The surface covered by the binder in this study took in a stretch of helix, the strands and loops beside it, and the C-terminal tail of a kynureninase sequence from an Acidimicrobiaceae bacterium. The binder was a helical miniprotein of 90 residues. All structures were modelled, and every effect on binding was a computational judgment of a predicted interface, with nothing measured.

Target sequence: MLLDAGMERVYEKSVALSERFIQLSDQQLTTLGFDVRSPRNSDQRGSHVALFHPYAQAVGLALINEQAVIPDFRPPDLLRFGFAPLYTSFADVDATVDRIVDVVEGGGIDRWRDENPLVP

Starting binder sequence: MLEEFLSYYRRVQALYERLVDERPSDPAVARRILADIREAARRALSWYERARREGADPAVLALMEKKLKEINWYIQAADAWVKIYEKRAQ

Backbone model:
């Protein structure tokens, strides 16, 4: 019973983290071209939240290189963000959204969209 | 030349998914996966360069170029993951 209660609290935090990320995405990222593509019902999604962006790859590169955030890129246009409840605070979720905003408003898409060192 | 290129592109994807999903506890395993990603990427680039030299259809070259941008992302992300796994092992 005590172990079951502990696992229930971990699951509840996982849901709360992803819900907070979805809420902040709706409030701050939609106007920047993002769209939440994960089911909004927590019973129908895992712990990751998928964001669509037409320049998802450039956003991802900017996050990795400029903000030390590593999303999971699903070509051509999805970035997935995972929030492990044992290692992630709610402040970390807020910071992740802030870093996405900083990248996009700071011109990160332009910096990473058309340059690829593997292609001349 | 496109099919050979795509086989290496798909190999990069598969190796990256292995790195992220398996989360190897031994950093030597993670470093080996990254090395295999880099080799597959180099092979893909070699096929693209050959296609360009041989005057392949511009649409085929454009597709290859888009895939090379994705390969660059995989390399940078994989490098970042290996650094995380190395820190965990210390």
């Amino acid at each position: 019973m005590l172990l079951d209660a502990g696992m229930e609290r971990v699951y509840e935090k996982s849901v709360a983290l992803s819900e907070r990320f979805i809420q902040l995405s709706d409030q701050q990222l939609t106007t920047l071209g993002f769209d939440v593509r994960s089911p909004r019902n927590s019973d129908q999604r895992g712990s990751h939240v998928a964001l669509f962006h037409p320049y998802a790859q450039a956003v991802g590169l900017a996050l990795i290189n400029e903000q030390a955030v590593i999303p999971d890129f699903r070509p051509p246009d999805l970035l997935r963000f995972g929030f492990a409840p044992l290692y992630t605070s709610f402040a970390d979720v807020d910071a992740t959204v802030d870093r996405i905003v900083d990248v996009v408003e700071g011109g990160g898409i332009d910096r990473w969209r058309d340059e690829n060192p593997l292609v001349p | 030349m496109l099919e050979e290129f795509l086989s290496y592109y798909r190999r990069v994807q598969a190796l990256y998914e292995r790195l992220v999903d398996e989360r190897p506890s031994d950093p030597a395993v993670a470093r080996r996966i990254l090395a295999d990603i880099r080799e597959a990427a180099r092979r893909a680039l070699s096929w693209y360069e050959r296609a360009r030299r041989e005057g392949a259809d511009p649409a085929v070259l454009a597709l290859m170029e888009k895939k090379l941008k994705e390969i660059n992302w995989y390399i940078q992300a994989a490098d970042a993951w290996v650094k995380i796994y190395e820190k965990r092992a210390q």

Each candidate was made by mutating the running best and was then compared with it. The starting design held that role at first, although it could not be placed reliably on the target, so its residues had no dependable contacts.

The first candidate combined I71→M and I75→L, exchanging two branched side chains in the binder's third helix for other hydrophobic ones. The prediction for this pair on the target was a probable wash. M71 found no consistent partner and L75 only grazed target V119, which suggested that neither offered much of a foothold. The starting design stayed in place.

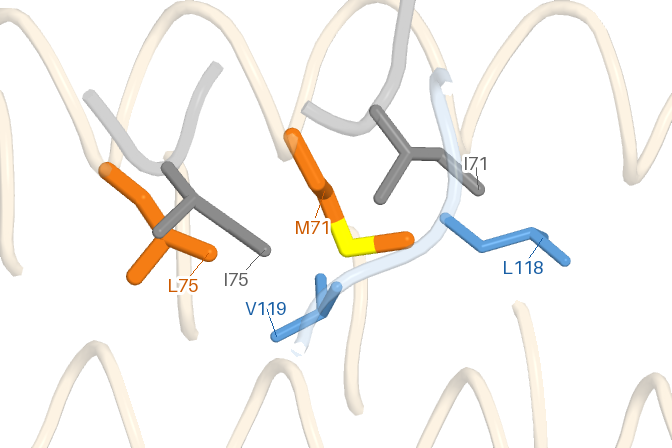
I71→M and I75→L near target L118 and V119, with old side chains in gray, new ones in orange and target residues in blue. Only one of the repeated predictions is pictured each time, with dashes for its possible hydrogen bonds; some don't hold up in repeat predictions, and the text doesn't count them.

A77→G removed a methyl group from the same helix, at a position with no established contact. The mutation seemed to diminish predicted affinity and was dropped. The binder's placement remained uncertain, so contacts offered no explanation, though glycine generally destabilizes helices.

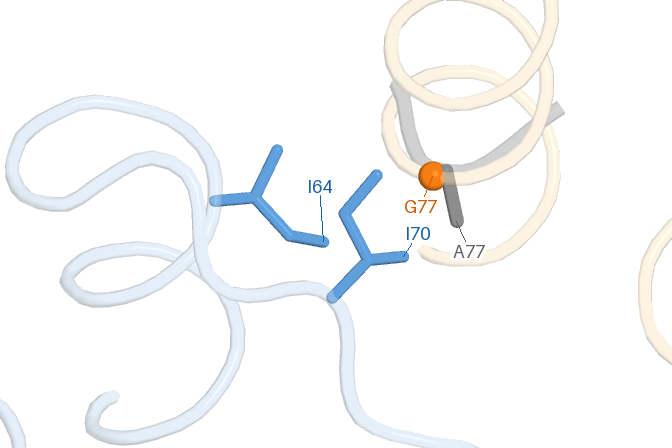
A77→G with target I64 and I70.

R52→Y replaced a charged residue in the second helix, also without a known partner, with an aromatic one. Set against the running best, the variant was predicted to bind about the same. Y52 made no lasting contact with the target, probably because it lay away from the interface, and it was not kept.

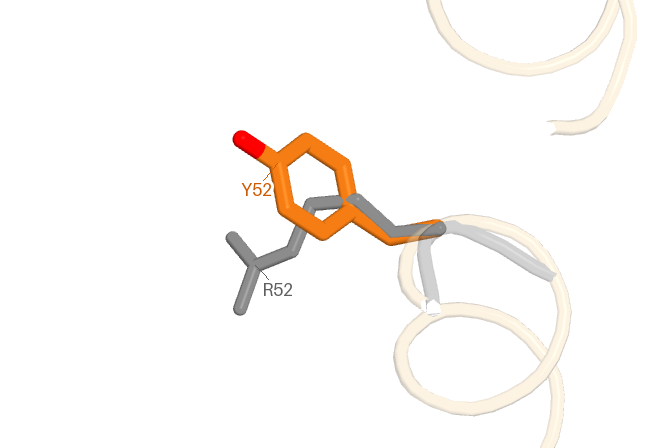
R52→Y, with the old binder laid onto the new pose and no target residue close enough to be drawn.

A80→R put a long, positive side chain in place of another third-helix alanine whose contacts were unknown. Predicted binding by this variant trailed that of the running best. No trustworthy binding mode emerged to show why, and A80 was retained.

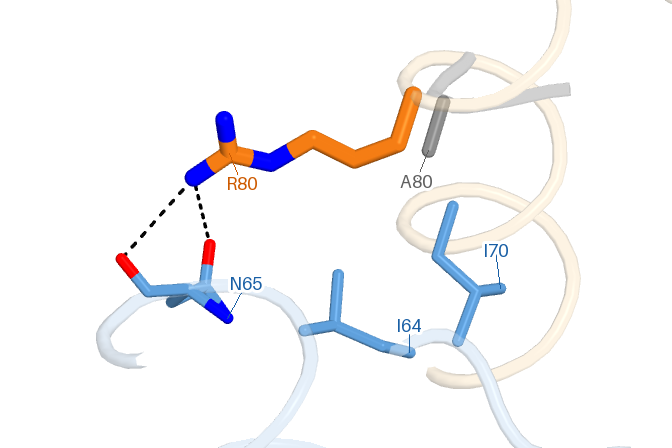
A80→R with target I64, N65 and I70.

A77→L enlarged the small side chain at position 77, still with no known partner. Its modelled effect was a probable impairment, and the complex remained unsettled. With glycine and leucine both faring worse, alanine may have offered a useful compromise, supporting the helix while taking up little room.

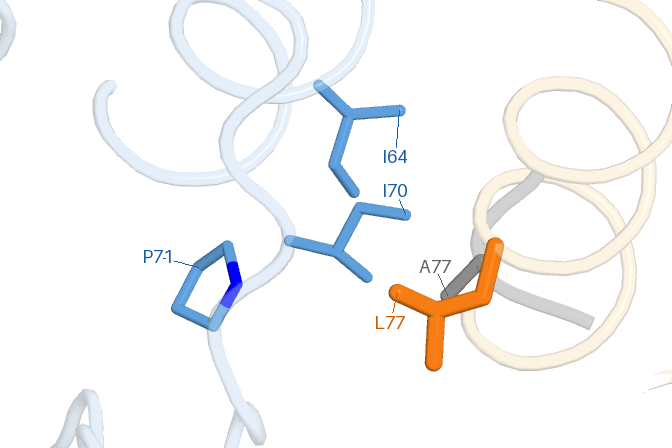
A77→L with target I64, I70 and P71.

Q76→S shortened a polar third-helix residue that had no defined contacts. The change appeared to leave predicted affinity intact. S76 rested against target I64, but so small a side chain presumably buried too little surface to matter, and the starting design remained the running best.

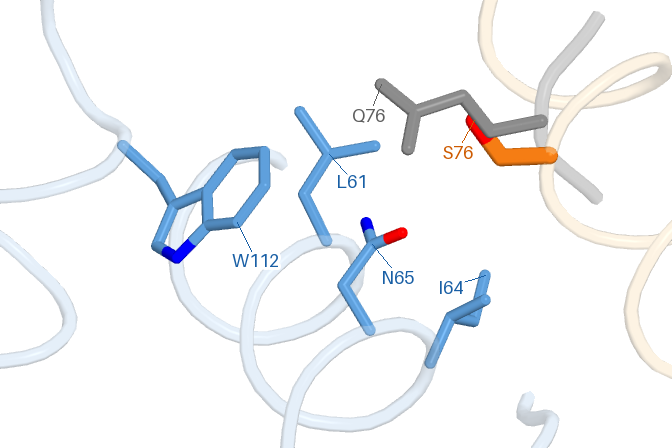
Q76→S with target L61, I64, N65 and W112.

W73→M traded a bulky third-helix tryptophan, likewise without an assigned partner, for a flexible hydrophobic chain. Variant and running best were predicted to bind about equally. Methionine gave no clearer placement on the target and was set aside.

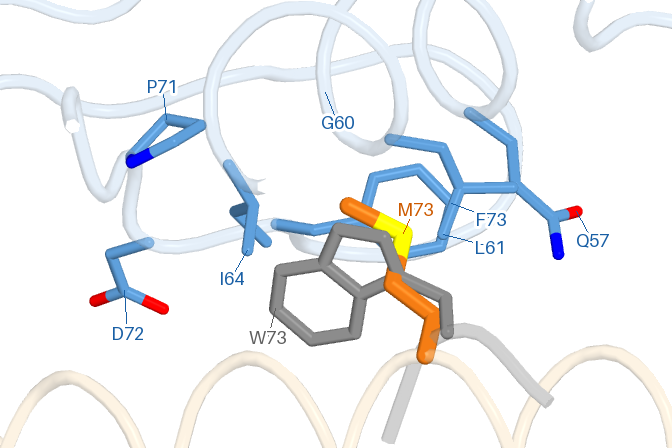
W73→M with target Q57, G60, L61, I64 and F73.

W73→F replaced the same tryptophan with a single aromatic ring. Predicted binding surpassed that of the running best. The binder now had a defined position, with its F73 nestled against Q57, G60, L61 and I64 of the target helix and against the target's own F73 on a strand. Glycine has no side chain, so G60 plausibly left a hollow that suited a flat ring more compact than tryptophan's. This candidate became the running best.

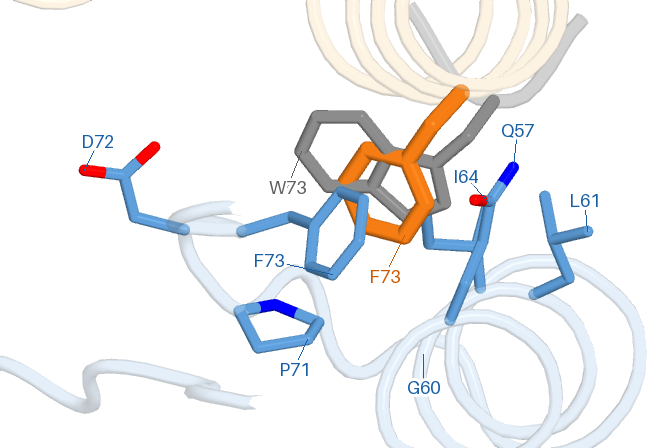
W73→F with target Q57, G60, L61, I64 and F73.

F73→Q substituted a polar amide for the ring that lay among target Q57, G60, L61, I64 and F73. The computed verdict was a probable impairment, and a large one. The binder lost its defined placement, likely because glutamine could not cover this mostly nonpolar patch as a ring did. Phenylalanine stayed.

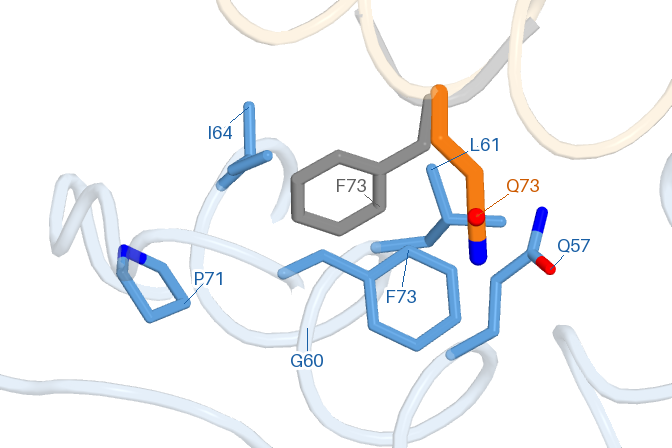
F73→Q, with the variant laid onto the earlier design's pose, beside target Q57, G60, L61, I64 and F73.

N72→R and A77→Y were introduced together in the third helix, where N72 had leaned on P117 of the target's tail and A77 had just brushed target I64 and I70. The pair seemed to diminish predicted affinity sharply, and no reliable binding mode survived. Crowding by the larger side chains was a plausible cause, in keeping with the earlier leucine at position 77, but neither mutation could be blamed individually. Both were discarded.

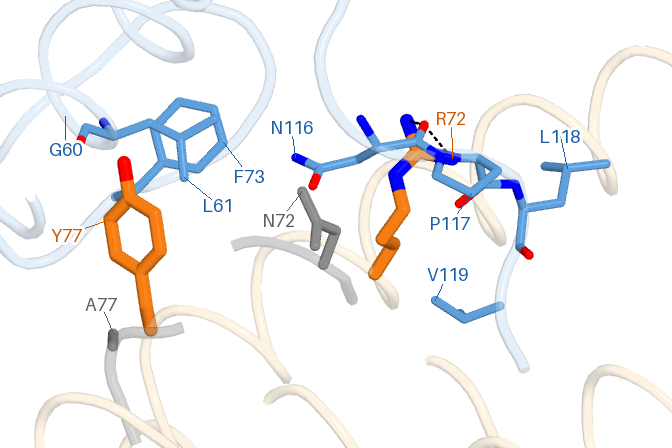
N72→R and A77→Y with target G60, L61, F73 and the N116 to V119 segment.

F73→L kept the position hydrophobic while removing the ring that touched target Q57, G60, L61, I64 and F73. Compared with the running best, the variant was predicted to bind more weakly. Its position on the target was again uncertain, suggesting that shape mattered here as well as hydrophobicity. It was not carried forward.

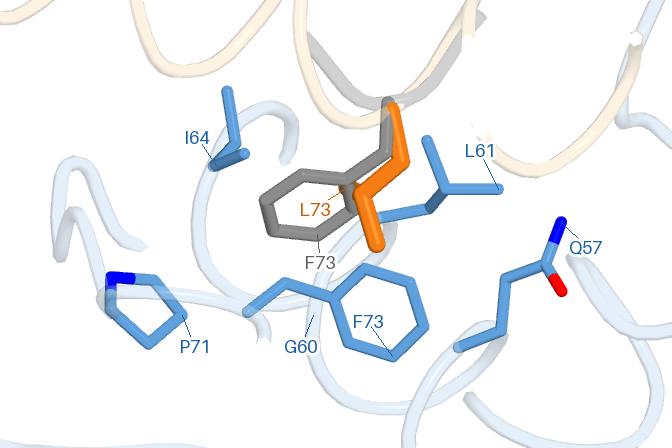
F73→L with target Q57, G60, L61, I64 and F73.

K69→R exchanged one positive residue for another in the third helix. K69 had hydrogen bonded to target Q57 through its own backbone and had lain against target N116. Predicted binding resembled that of the running best. R69 preserved both interactions, and since a backbone bond needs no particular side chain, arginine apparently had little to add. Lysine was kept.

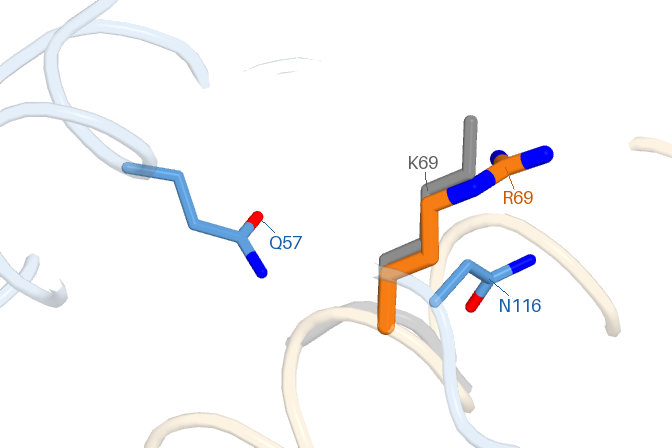
K69→R with target Q57 and N116.

E70→D shortened an acidic third-helix side chain that had rested on target P75. The prediction was a probable improvement, by a wide margin. D70 still met P75, and it also touched target F73 and formed a hydrogen bond to target Q57. The charge was unchanged, so the likely gain was geometric, with the shorter, less flexible side chain holding its carboxylate where the glutamine could reach it. The design with D70 and F73 became the running best.

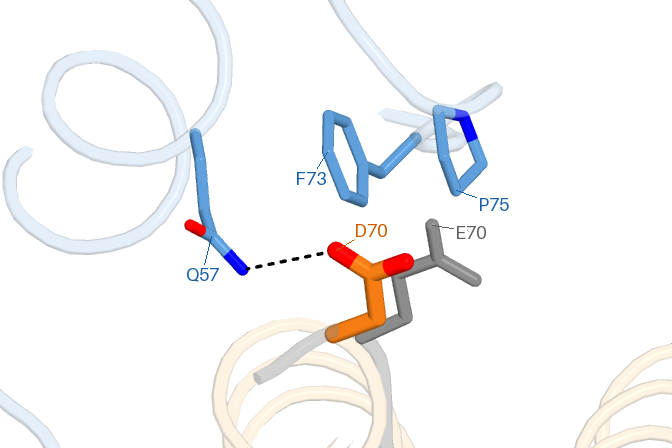
E70→D with target Q57, F73 and P75.

F73→L was then tried alongside D70, again replacing a ring in contact with target Q57, G60, L61, I64 and F73. The mutation seemed to lower predicted affinity. This time the complex was defined, and L73 reached target Q57, L61 and F73 but missed G60 and I64. Binder I84 picked up a contact with target I70, which evidently did not compensate. Leucine appeared to fill the site only partly and was dropped.

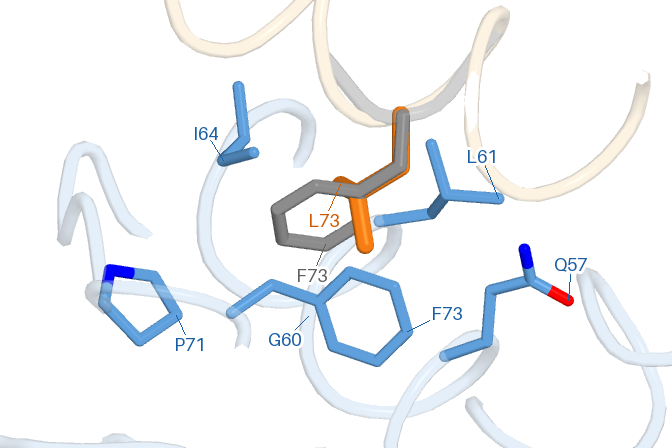
F73→L in the D70 design, with target Q57, G60, L61, I64 and F73.

Y48→F and K69→H came as a pair. Y48, in the second helix, had touched target V119, while K69 had its backbone bond to target Q57 and its contact with N116. Against the running best, the double variant was predicted to bind less tightly. H69 kept the lysine's interactions and binder N72 gained a contact with target N116, but F48 had no stable partner and the bond between binder D70 and target Q57 disappeared. Those losses could account for the decline, though the two mutations were never tested apart. Neither was retained.

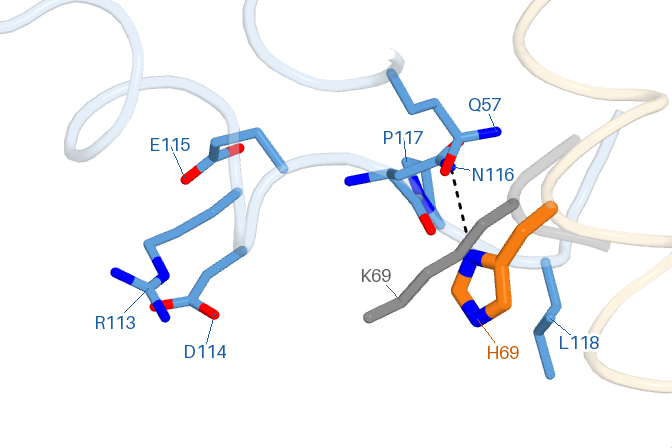
K69→H with target Q57 and the R113 to L118 segment.

F73→Y added a hydroxyl to the ring seated against target Q57, G60, L61, I64 and F73. Computed binding exceeded that of the running best. Y73 held on to all of those neighbors and formed a hydrogen bond to the backbone of target P71. Tyrosine thus seemed to preserve the fit of phenylalanine while satisfying a polar group at the edge of the site, and it joined D70 in the new running best.

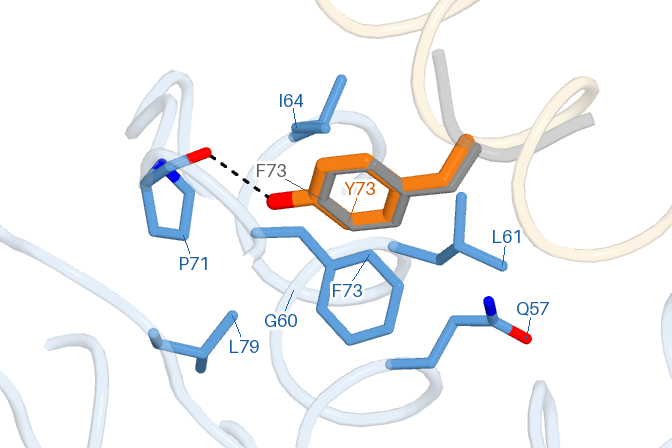
F73→Y with target Q57, G60, L61, I64, P71, F73 and L79.

E65→Y and Q76→H altered the third helix on either side of Y73. E65 had made a hydrogen bond from its backbone to target N116 and had touched V119, while Q76 had lain against target L61 and hydrogen bonded to N65. Together they were predicted to be a probable improvement, and both were kept.

Y65 gave up the glutamate's contacts and settled against target P117 and L118. H76 retained target L61 and N65, adding a contact with W112 and a hydrogen bond to E115. The hold on the tail shifted too: binder Y48 met L118, L68 moved from L118 and V119 to P117, and K69 moved from N116 to P117. Tyrosine plausibly offered the tail a broad nonpolar face, while histidine could combine ring packing with hydrogen bonding, but their separate contributions remained unknown.

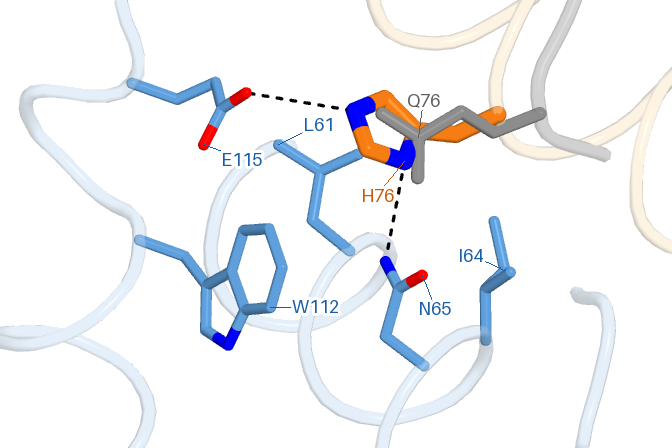
Q76→H with target L61, I64, N65, W112 and E115.

That candidate was the best overall. It differed from the start by E65→Y, E70→D, W73→Y and Q76→H, had a confidently modelled interface, and was predicted to bind far better.

Final binder sequence: MLEEFLSYYRRVQALYERLVDERPSDPAVARRILADIREAARRALSWYERARREGADPAVLALMYKKLKDINYYIHAADAWVKIYEKRAQ

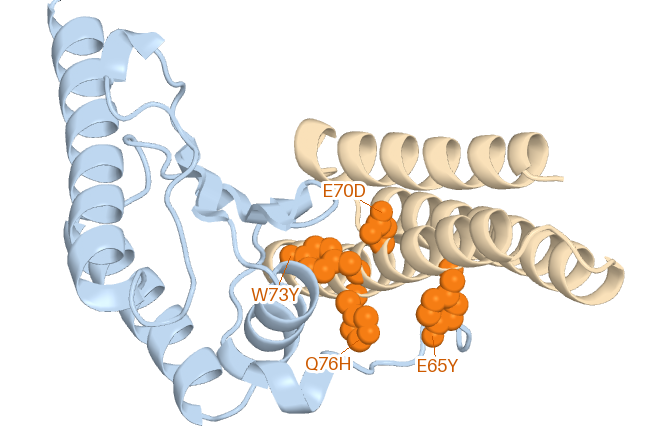
The whole final complex, with the target in pale blue, the binder in pale orange and the side chains that differ from the start as orange spheres.

For this target, the predictions favored a binder whose third helix presented a single aromatic ring at position 73, against target G60, L61, I64 and F73. Tyrosine served best, apparently by also reaching the backbone of target P71. At binder position 70 they favored aspartate over glutamate, hydrogen bonded to target Q57 and lying beside F73 and P75. Tyrosine at 65 and histidine at 76 were favored as a pair, the former covering target P117 and L118 and the latter linking L61 and N65 with W112 and E115.

Supporting contacts in the final model came from binder L45 and Y48 on target L118, from L68, K69 and N72 on P117, from Y74 on target F73, and from A80 and W81 on target I70. Binder K69 also hydrogen bonded to the backbone of target R113. The predictions argued against tryptophan or the nonaromatic side chains tried at position 73, against glycine or leucine at 77, and against arginine at 80. They also disfavored the combinations N72→R with A77→Y and Y48→F with K69→H.